Nanobody substitutions against a GIY-YIG domain-containing protein

The target is a GIY-YIG domain-containing protein: MYYVYFLKSIKDGKLYIGSTPDLKKRFRQHQQGQSKATKSRRPFKLIYYEAYSHKDDAKAREKFYKTGWGKNHMNKHLPKTLLS

The starting nanobody, numbered sequentially like the target: EVQVVESGGGLVQPGGSLRLSCAASGFTLSSDPTILGWYRQAPGNQHERVAVIFVGGDTEYPDSVKGRFTISRDNAKNTGYLQMNSLKSEDTAVYYCAAVVITENGRTYWGQGTQVTVSS

Co-folded model of the target and the binder:
């Protein structure tokens, strides 16, 4: 399985969107400061993920969520999740 | 049930010191990877993070308290601490402990708060 996930920064209230084959391991890496992109924004909450059987589908979905259309989609369909 | 409870607040003169405690229950600081933070809120303001200690032991402080406040934890007592020195009137606030439990997807447990008042 391949995961597309949303982290919400407790420090700045903004999202980080990524993909990984091992969600538990990747979340711990973010929280332990092992990712340059997220180290200064710790700590995080894992608020949402989607699972795909194929890596390319997960990567395409990650790319979609990083566009303006992807942001509009998540705001429309995940309003309570994004406020969590 | 996981919870944290603050204690050690009170009235202190400017330049004085206080040590706040954050007692954890329902989990253990030594076996459950946990990020501890101290936040404060004065009337009419948003919460401000004043200290954080991460799982690896690294700490962060905003410039407003750096050098005066020190966060620590004592795993044997399952308790976090905030040592506050050289207190100023602008440090007057309700202080909250927060525990971010990594194995619960970063779920955050907040205490009820403890009042710190710095006044002559």
């Amino acid at each position: 399985m391949y995961y597309v996930y949303f982290l919400k920064s407790i420090k700045d209230g903004k999202l980080y969107i990524g993909s990984t084959p091992d969600l538990k391991k990747r979340f711990r890496q973010h929280q332990q400061g092992q990712s340059k992109a997220t180290k200064s924004r710790r700590p995080f909450k894992l608020i949402y993920y989607e699972a795909y059987s194929h890596k390319d589908d997960a990567k395409a979905r990650e790319k979609f969520y990083k566009t303006g259309w992807g942001k509009n989609h998540m705001n429309k369909h995940l309003p309570k999740t994004l406020l969590s | 049930e996981v919870q944290v409870v603050e204690s050690g607040g009170g009235l202190v003169q400017p330049g004085g010191s206080l040590r706040l405690s954050c007692a954890a229950s329902g989990f253990t600081l030594s076996s459950d990877p946990t990020i501890l933070g101290w936040y404060r809120q004065a009337p009419g303001n948003q919460h401000e993070r004043v200290a954080v200690i991460f799982v690896g032991g690294d700490t962060e402080y905003p410039d407003s308290v750096k050098g005066r406040f020190t966060i620590s934890r004592d795993n044997a007592k399952n308790t976090g601490y905030l040592q506050m020195n050289s207190l100023k009137s602008e440090d007057t606030a309700v202080y909250y402990c927060a525990a971010v439990v990594i194995t619960e997807n970063g779920r955050t447990y907040w205490g009820q708060g403890t009042q710190v008042t710095v006044s002559s």

All structures and binding effects here are computed, and only experiments could confirm them.

1. Q: Which direction does predicted binding move with V52I in the binder's CDR2? A: Upward. V52 makes no lasting contact with the target, whereas I52 rests against the target's P43. The extra carbon probably lets this side chain reach the nonpolar proline ring. This mutant becomes the incumbent, the best design so far and the base for further substitutions.

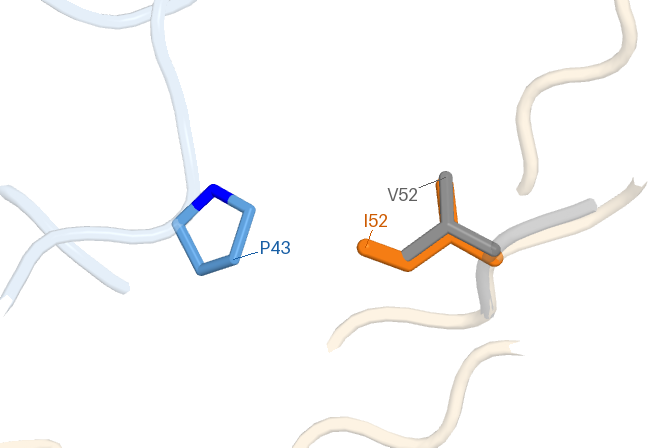
V52I beside target P43, with the old side chain gray, the new one orange and target residues blue. Each close-up shows one of several predicted models, with close polar atoms joined by dashes; the discussion ignores those that don't recur across predictions.

2. Q: Is F54Y, also in CDR2, likely to harm binding? A: Yes, it is predicted to be harmful. F54 lies against the target's R42, and Y54 keeps that contact while adding a hydrogen bond to the R42 backbone. The contacts therefore do not explain the decline, though a hydroxyl can cost more to pull out of water than its new bond repays. F54 stays.

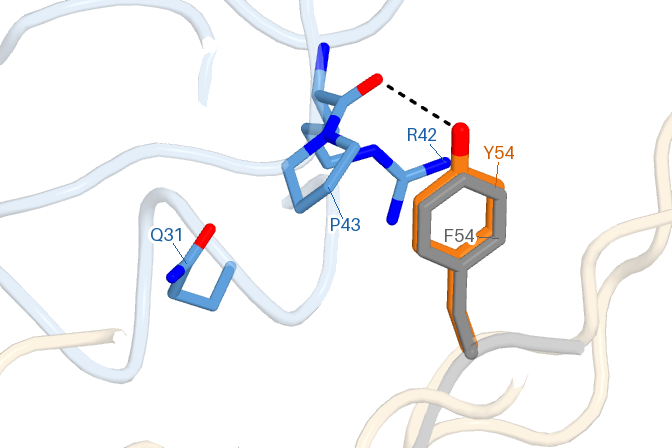
F54Y with target Q31, R42 and P43.

3. Q: So if I introduce I52M+N105D, in CDR2 and CDR3, does binding go down? A: Yes, it is expected to drop. M52 still meets the target's P43. D105 keeps the backbone-to-backbone hydrogen bond with target L46 but loses the packing that N105 has there. Elsewhere, binder V100 lets go of target I10, and binder I102 trades target F27 for Q32. Looser hydrophobic contact along CDR3 may be the cause, but neither substitution can be blamed alone, and neither is kept.

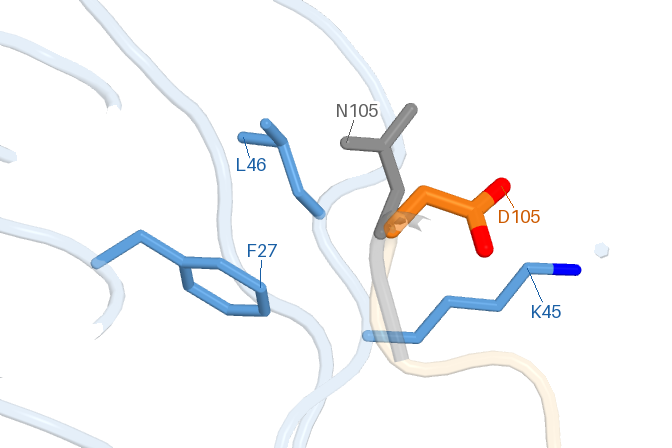
N105D with target F27, K45 and L46.

4. Q: Does the CDR2 mutant F54M+E60R weaken or strengthen association with the target? A: It weakens the predicted association greatly. In the incumbent, F54 leans on target R42, while E60 grazes target K11 and R42. The mutant cannot be placed reliably, so its contacts are unknown. Losing an aromatic face and putting a positive charge near two basic residues could both hurt. The incumbent stands.

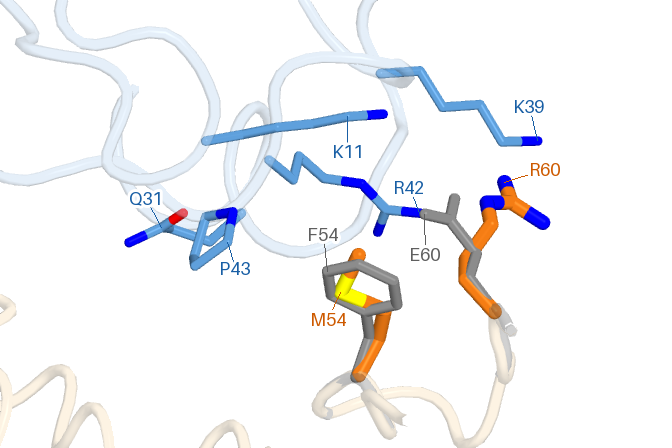
F54M+E60R laid onto the incumbent's pose, with target K11, Q31, K39, R42 and P43.

5. Q: Is T34V+T108V something I'd regret ordering, binding-wise? A: No, it improves predicted binding. In CDR1, neither T34 nor V34 holds a steady target contact. In CDR3, T108 only brushes the target's I10, while V108 settles against it. Exchanging a hydroxyl for a methyl suits a hydrophobic neighbour, although an indirect contribution from V34 cannot be excluded. Both substitutions join the incumbent.

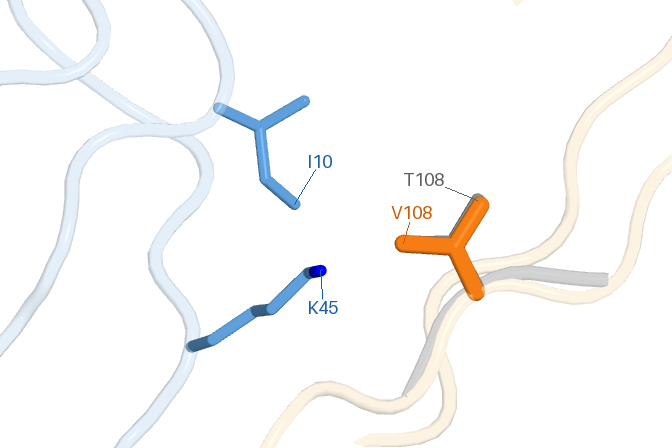
T108V with target I10 and K45.

6. Q: Would E60L in CDR2 count as an affinity-maturing change? A: No, it sharply erodes predicted affinity. E60 sits at the fringe of the target's K11, K39 and R42, and with leucine there no dependable complex emerges. All three neighbours are positively charged, so the glutamate probably supplies an attraction that needs little direct contact. E60 is retained.

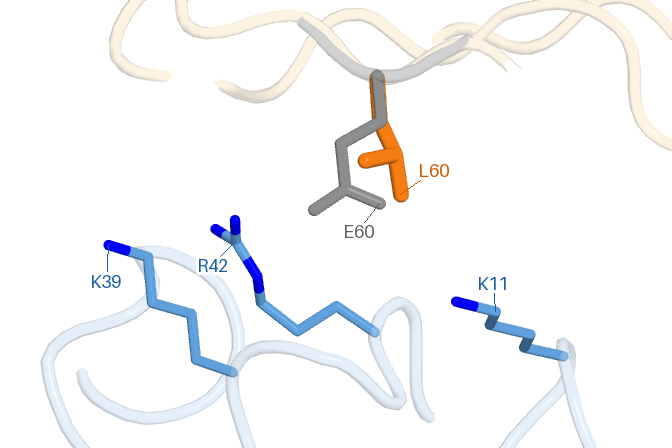
E60L laid onto the incumbent's pose, with target K11, K39 and R42.

7. Q: Which way does binding move with I35L in CDR1? A: Steeply downward, by prediction. The incumbent's I35 presses on target Q31. L35 meets target P43 instead, and binder V55 picks up target Q32. The two isomers differ only in branching, so side-chain shape seems to matter here, though the contacts do not explain so large a loss. I35 stays.

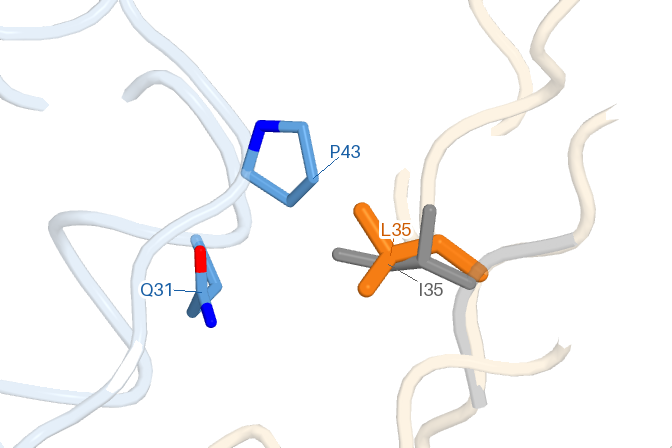
I35L with target Q31 and P43.

8. Q: Is G106N in CDR3 likely to be harmful to binding? A: Yes, the predicted harm is large. G106 lies just within reach of the target's I10, F27, Q31, F44 and K45, and the asparagine mutant finds no convincing position on the target. A side chain may not fit among so many neighbours, or the loop may need a backbone conformation that favors glycine. The incumbent is unchanged.

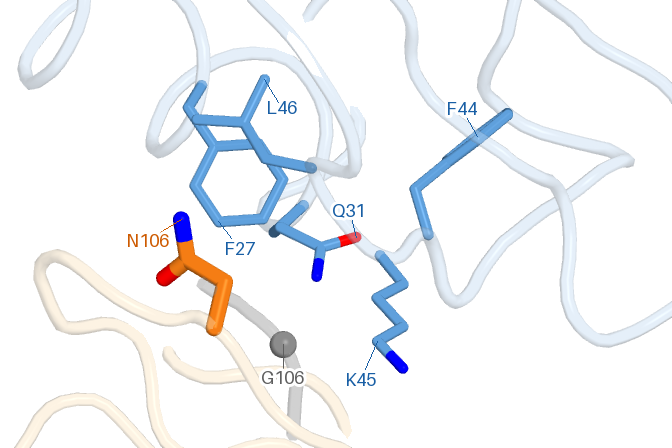
G106N with target F27, Q31, F44, K45 and L46.

9. Q: If I introduce F54Q+I102Q, in CDR2 and CDR3, does binding go down? A: Yes, computed binding drops a long way. Beforehand, F54 covers target R42, and I102 nestles against F27 and Q31 on a target helix. Afterward, the arrangement of the complex is uncertain. Flexible, polar glutamines are plausibly poor replacements for these nonpolar surfaces, but their separate effects are unknown. Neither is carried forward.

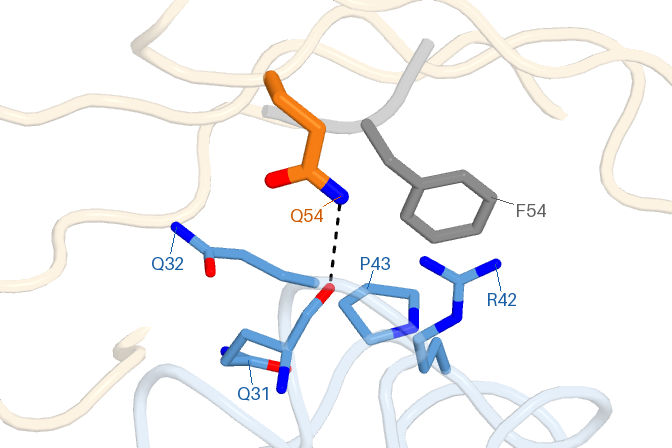
F54Q with target Q31, Q32, R42 and P43.

10. Q: Does G106D in CDR3 weaken or strengthen the association? A: It is predicted to weaken it severely. The glycine's glancing contacts, including those with target F44 and K45, give way to a complex that cannot be modelled with confidence. An aspartate might seem a good partner for K45, but any attraction appears to be outweighed by crowding or backbone strain, as with asparagine. G106 stays.

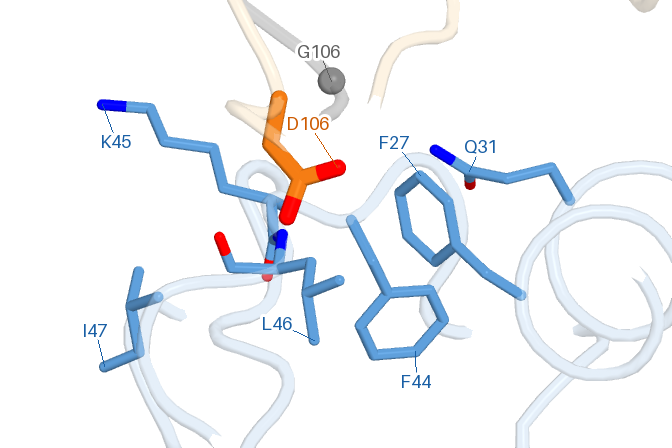
G106D laid onto the incumbent's pose, with target F27, Q31, F44, K45, L46 and I47.

11. Q: Would I regret ordering F54Y+V100L, in CDR2 and CDR3? A: Probably, since predicted binding gets much worse. The incumbent sets F54 against target R42 and V100 against target I10 and P43, while the mutant has no trustworthy placement. Leucine may be too long for the space that valine fills, but F54Y is unfavorable alone in mutant 2, so V100L cannot take all the blame. Both are set aside.

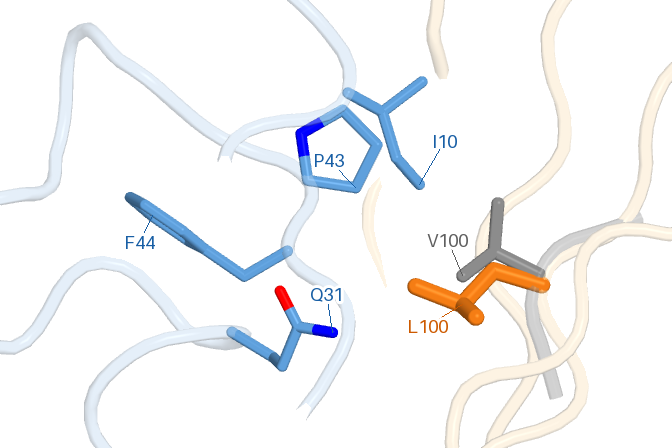
V100L laid onto the incumbent's pose, with target I10, Q31, P43 and F44.

12. Q: Would F54Y+V55L in CDR2 be considered affinity-maturing? A: No, predicted affinity stays about flat. Y54 lies on target R42, as F54 does. V55 hardly reaches target Q32, whereas the longer L55 contacts both Q31 and Q32. That added packing may offset a cost from the tyrosine, though V55L is not tested alone. With no clear gain, the incumbent remains.

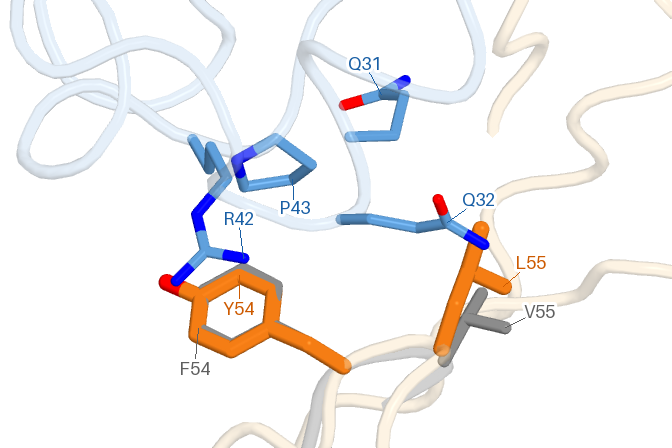
F54Y+V55L with target Q31, Q32, R42 and P43.

13. Q: In which direction does I52Y+D58W, in CDR2, move binding? A: Far downward in the prediction. In the incumbent, I52 fits against target P43 and D58 forms a salt bridge with target R42. The mutant yields no reliable bound structure. Tryptophan cannot supply that charge pairing, and two large rings may crowd the target loop, so either substitution could be responsible. Neither is kept.

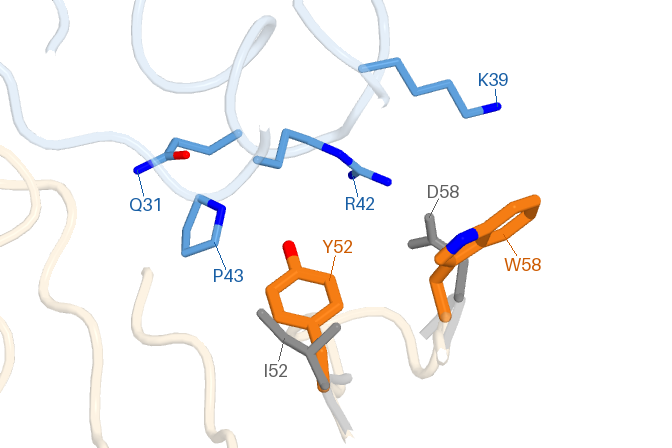
I52Y+D58W laid onto the incumbent's pose, with target Q31, K39, R42 and P43.

14. Q: Is G106A in CDR3 likely to hurt binding? A: Yes, it is predicted to hurt badly. Glycine skims the target around F27, Q31, F44 and K45, and adding just a methyl leaves the binder without a well-defined position. Since alanine fares as poorly as asparagine and aspartate, the likely problem is having a side chain at all. The incumbent keeps its glycine.

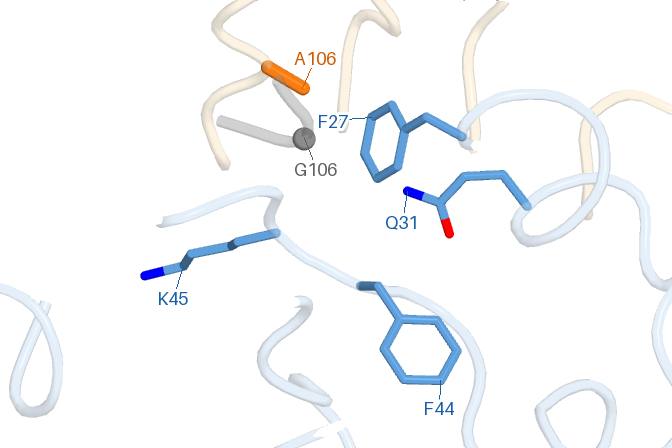
G106A laid onto the incumbent's pose, with target F27, Q31, F44 and K45.

15. Q: So if I put V100W+N105I into CDR3, does binding go down? A: Yes, it is expected to fall steeply. V100 sits against target I10 and P43, while N105 touches target L46 and shares a backbone hydrogen bond with it. The mutant's placement is too uncertain to assign contacts. Tryptophan may overfill the valine's space, and branched isoleucine may disturb the pairing with the target strand, but these effects cannot be separated. Both are dropped.

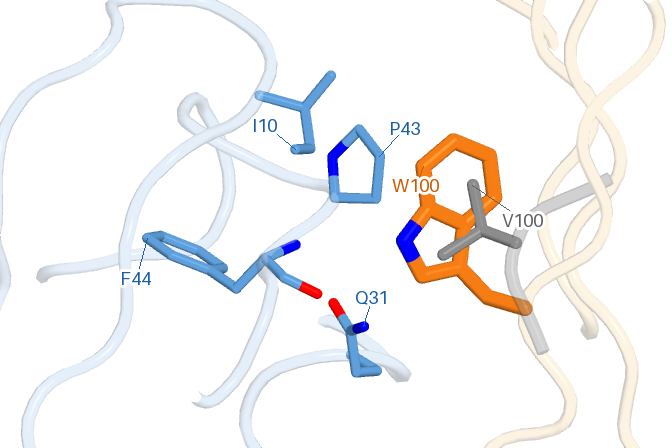
V100W with target I10, Q31, P43 and F44.

16. Q: Does the CDR2 mutant F54I+E60R weaken or strengthen the association? A: It greatly weakens the modelled association. The incumbent has F54 on target R42 and E60 near target K11, K39 and R42, and no credible complex is found for the mutant. Together with mutants 4 and 6, this fits a need for negative charge at binder position 60, although losing the ring may also matter. The incumbent stands.

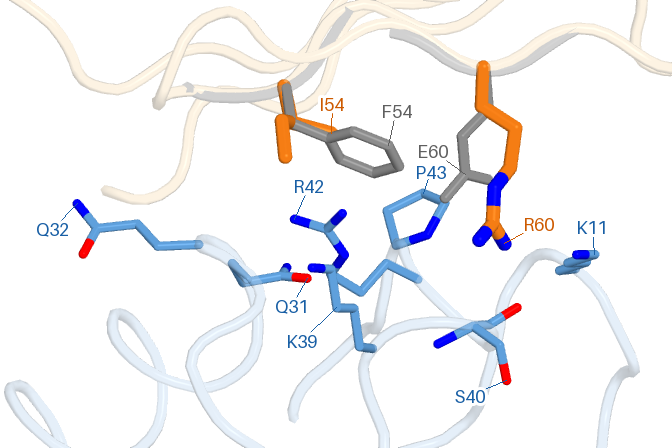
F54I+E60R laid onto the incumbent's pose, with target residues including K11, K39, R42 and P43.

17. Q: Is P33D in CDR1 something I'd regret ordering? A: No, predicted binding improves. P33 has no steady partner on the target, whereas D33 forms a salt bridge with R28 on the target helix. Binder D32 also gains a backbone hydrogen bond to R28, binder I35 adds contact with target P43, and binder V55 meets target Q31. The charge pair probably helps, and removing proline may let the loop settle closer. D33 is carried forward.

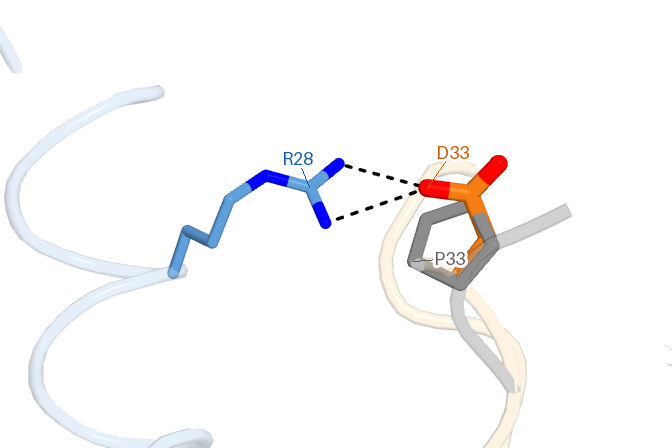
P33D with target R28.

The best design overall is P33D+T34V+V52I+T108V, which is predicted to bind far better than the start and has a confidently modelled interface: EVQVVESGGGLVQPGGSLRLSCAASGFTLSSDDVILGWYRQAPGNQHERVAIIFVGGDTEYPDSVKGRFTISRDNAKNTGYLQMNSLKSEDTAVYYCAAVVITENGRVYWGQGTQVTVSS

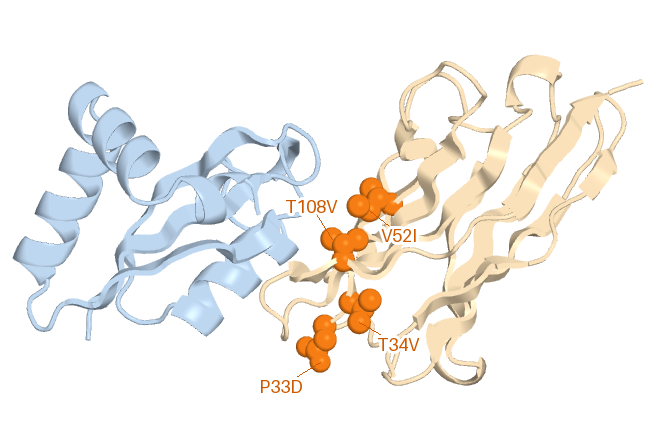
The whole final complex, with the target pale blue, the binder pale orange and the side chains that differ from the start as orange spheres.

What, then, does this target want from a binder? The predictions favor acidic side chains facing its basic ones: binder D33 at target R28, D58 at target R42, and E60 near target K11, K39 and R42. They also favor nonpolar side chains of well-matched size. Binder I35, I52 and V100 gather around target P43, V100 and V108 meet target I10, and F54 covers target R42. Along the target helix, binder I102 rests on F27 and Q31, and binder V55 on Q31 and Q32. Hydrogen bonds to the target backbone, from binder R49 to R42 and from binder N105 to L46, complete the interface.

The predictions disfavor every side chain tried in place of binder G106, loss of the acid at position 60, leucine at 35, and tyrosine alone at 54. Bulky aromatics at 52, 58 or 100 and nonaromatic residues at 54 also look risky, though that evidence comes only from paired substitutions. As E60 and G106 suggest, a residue that scarcely touches the target may still be one to keep.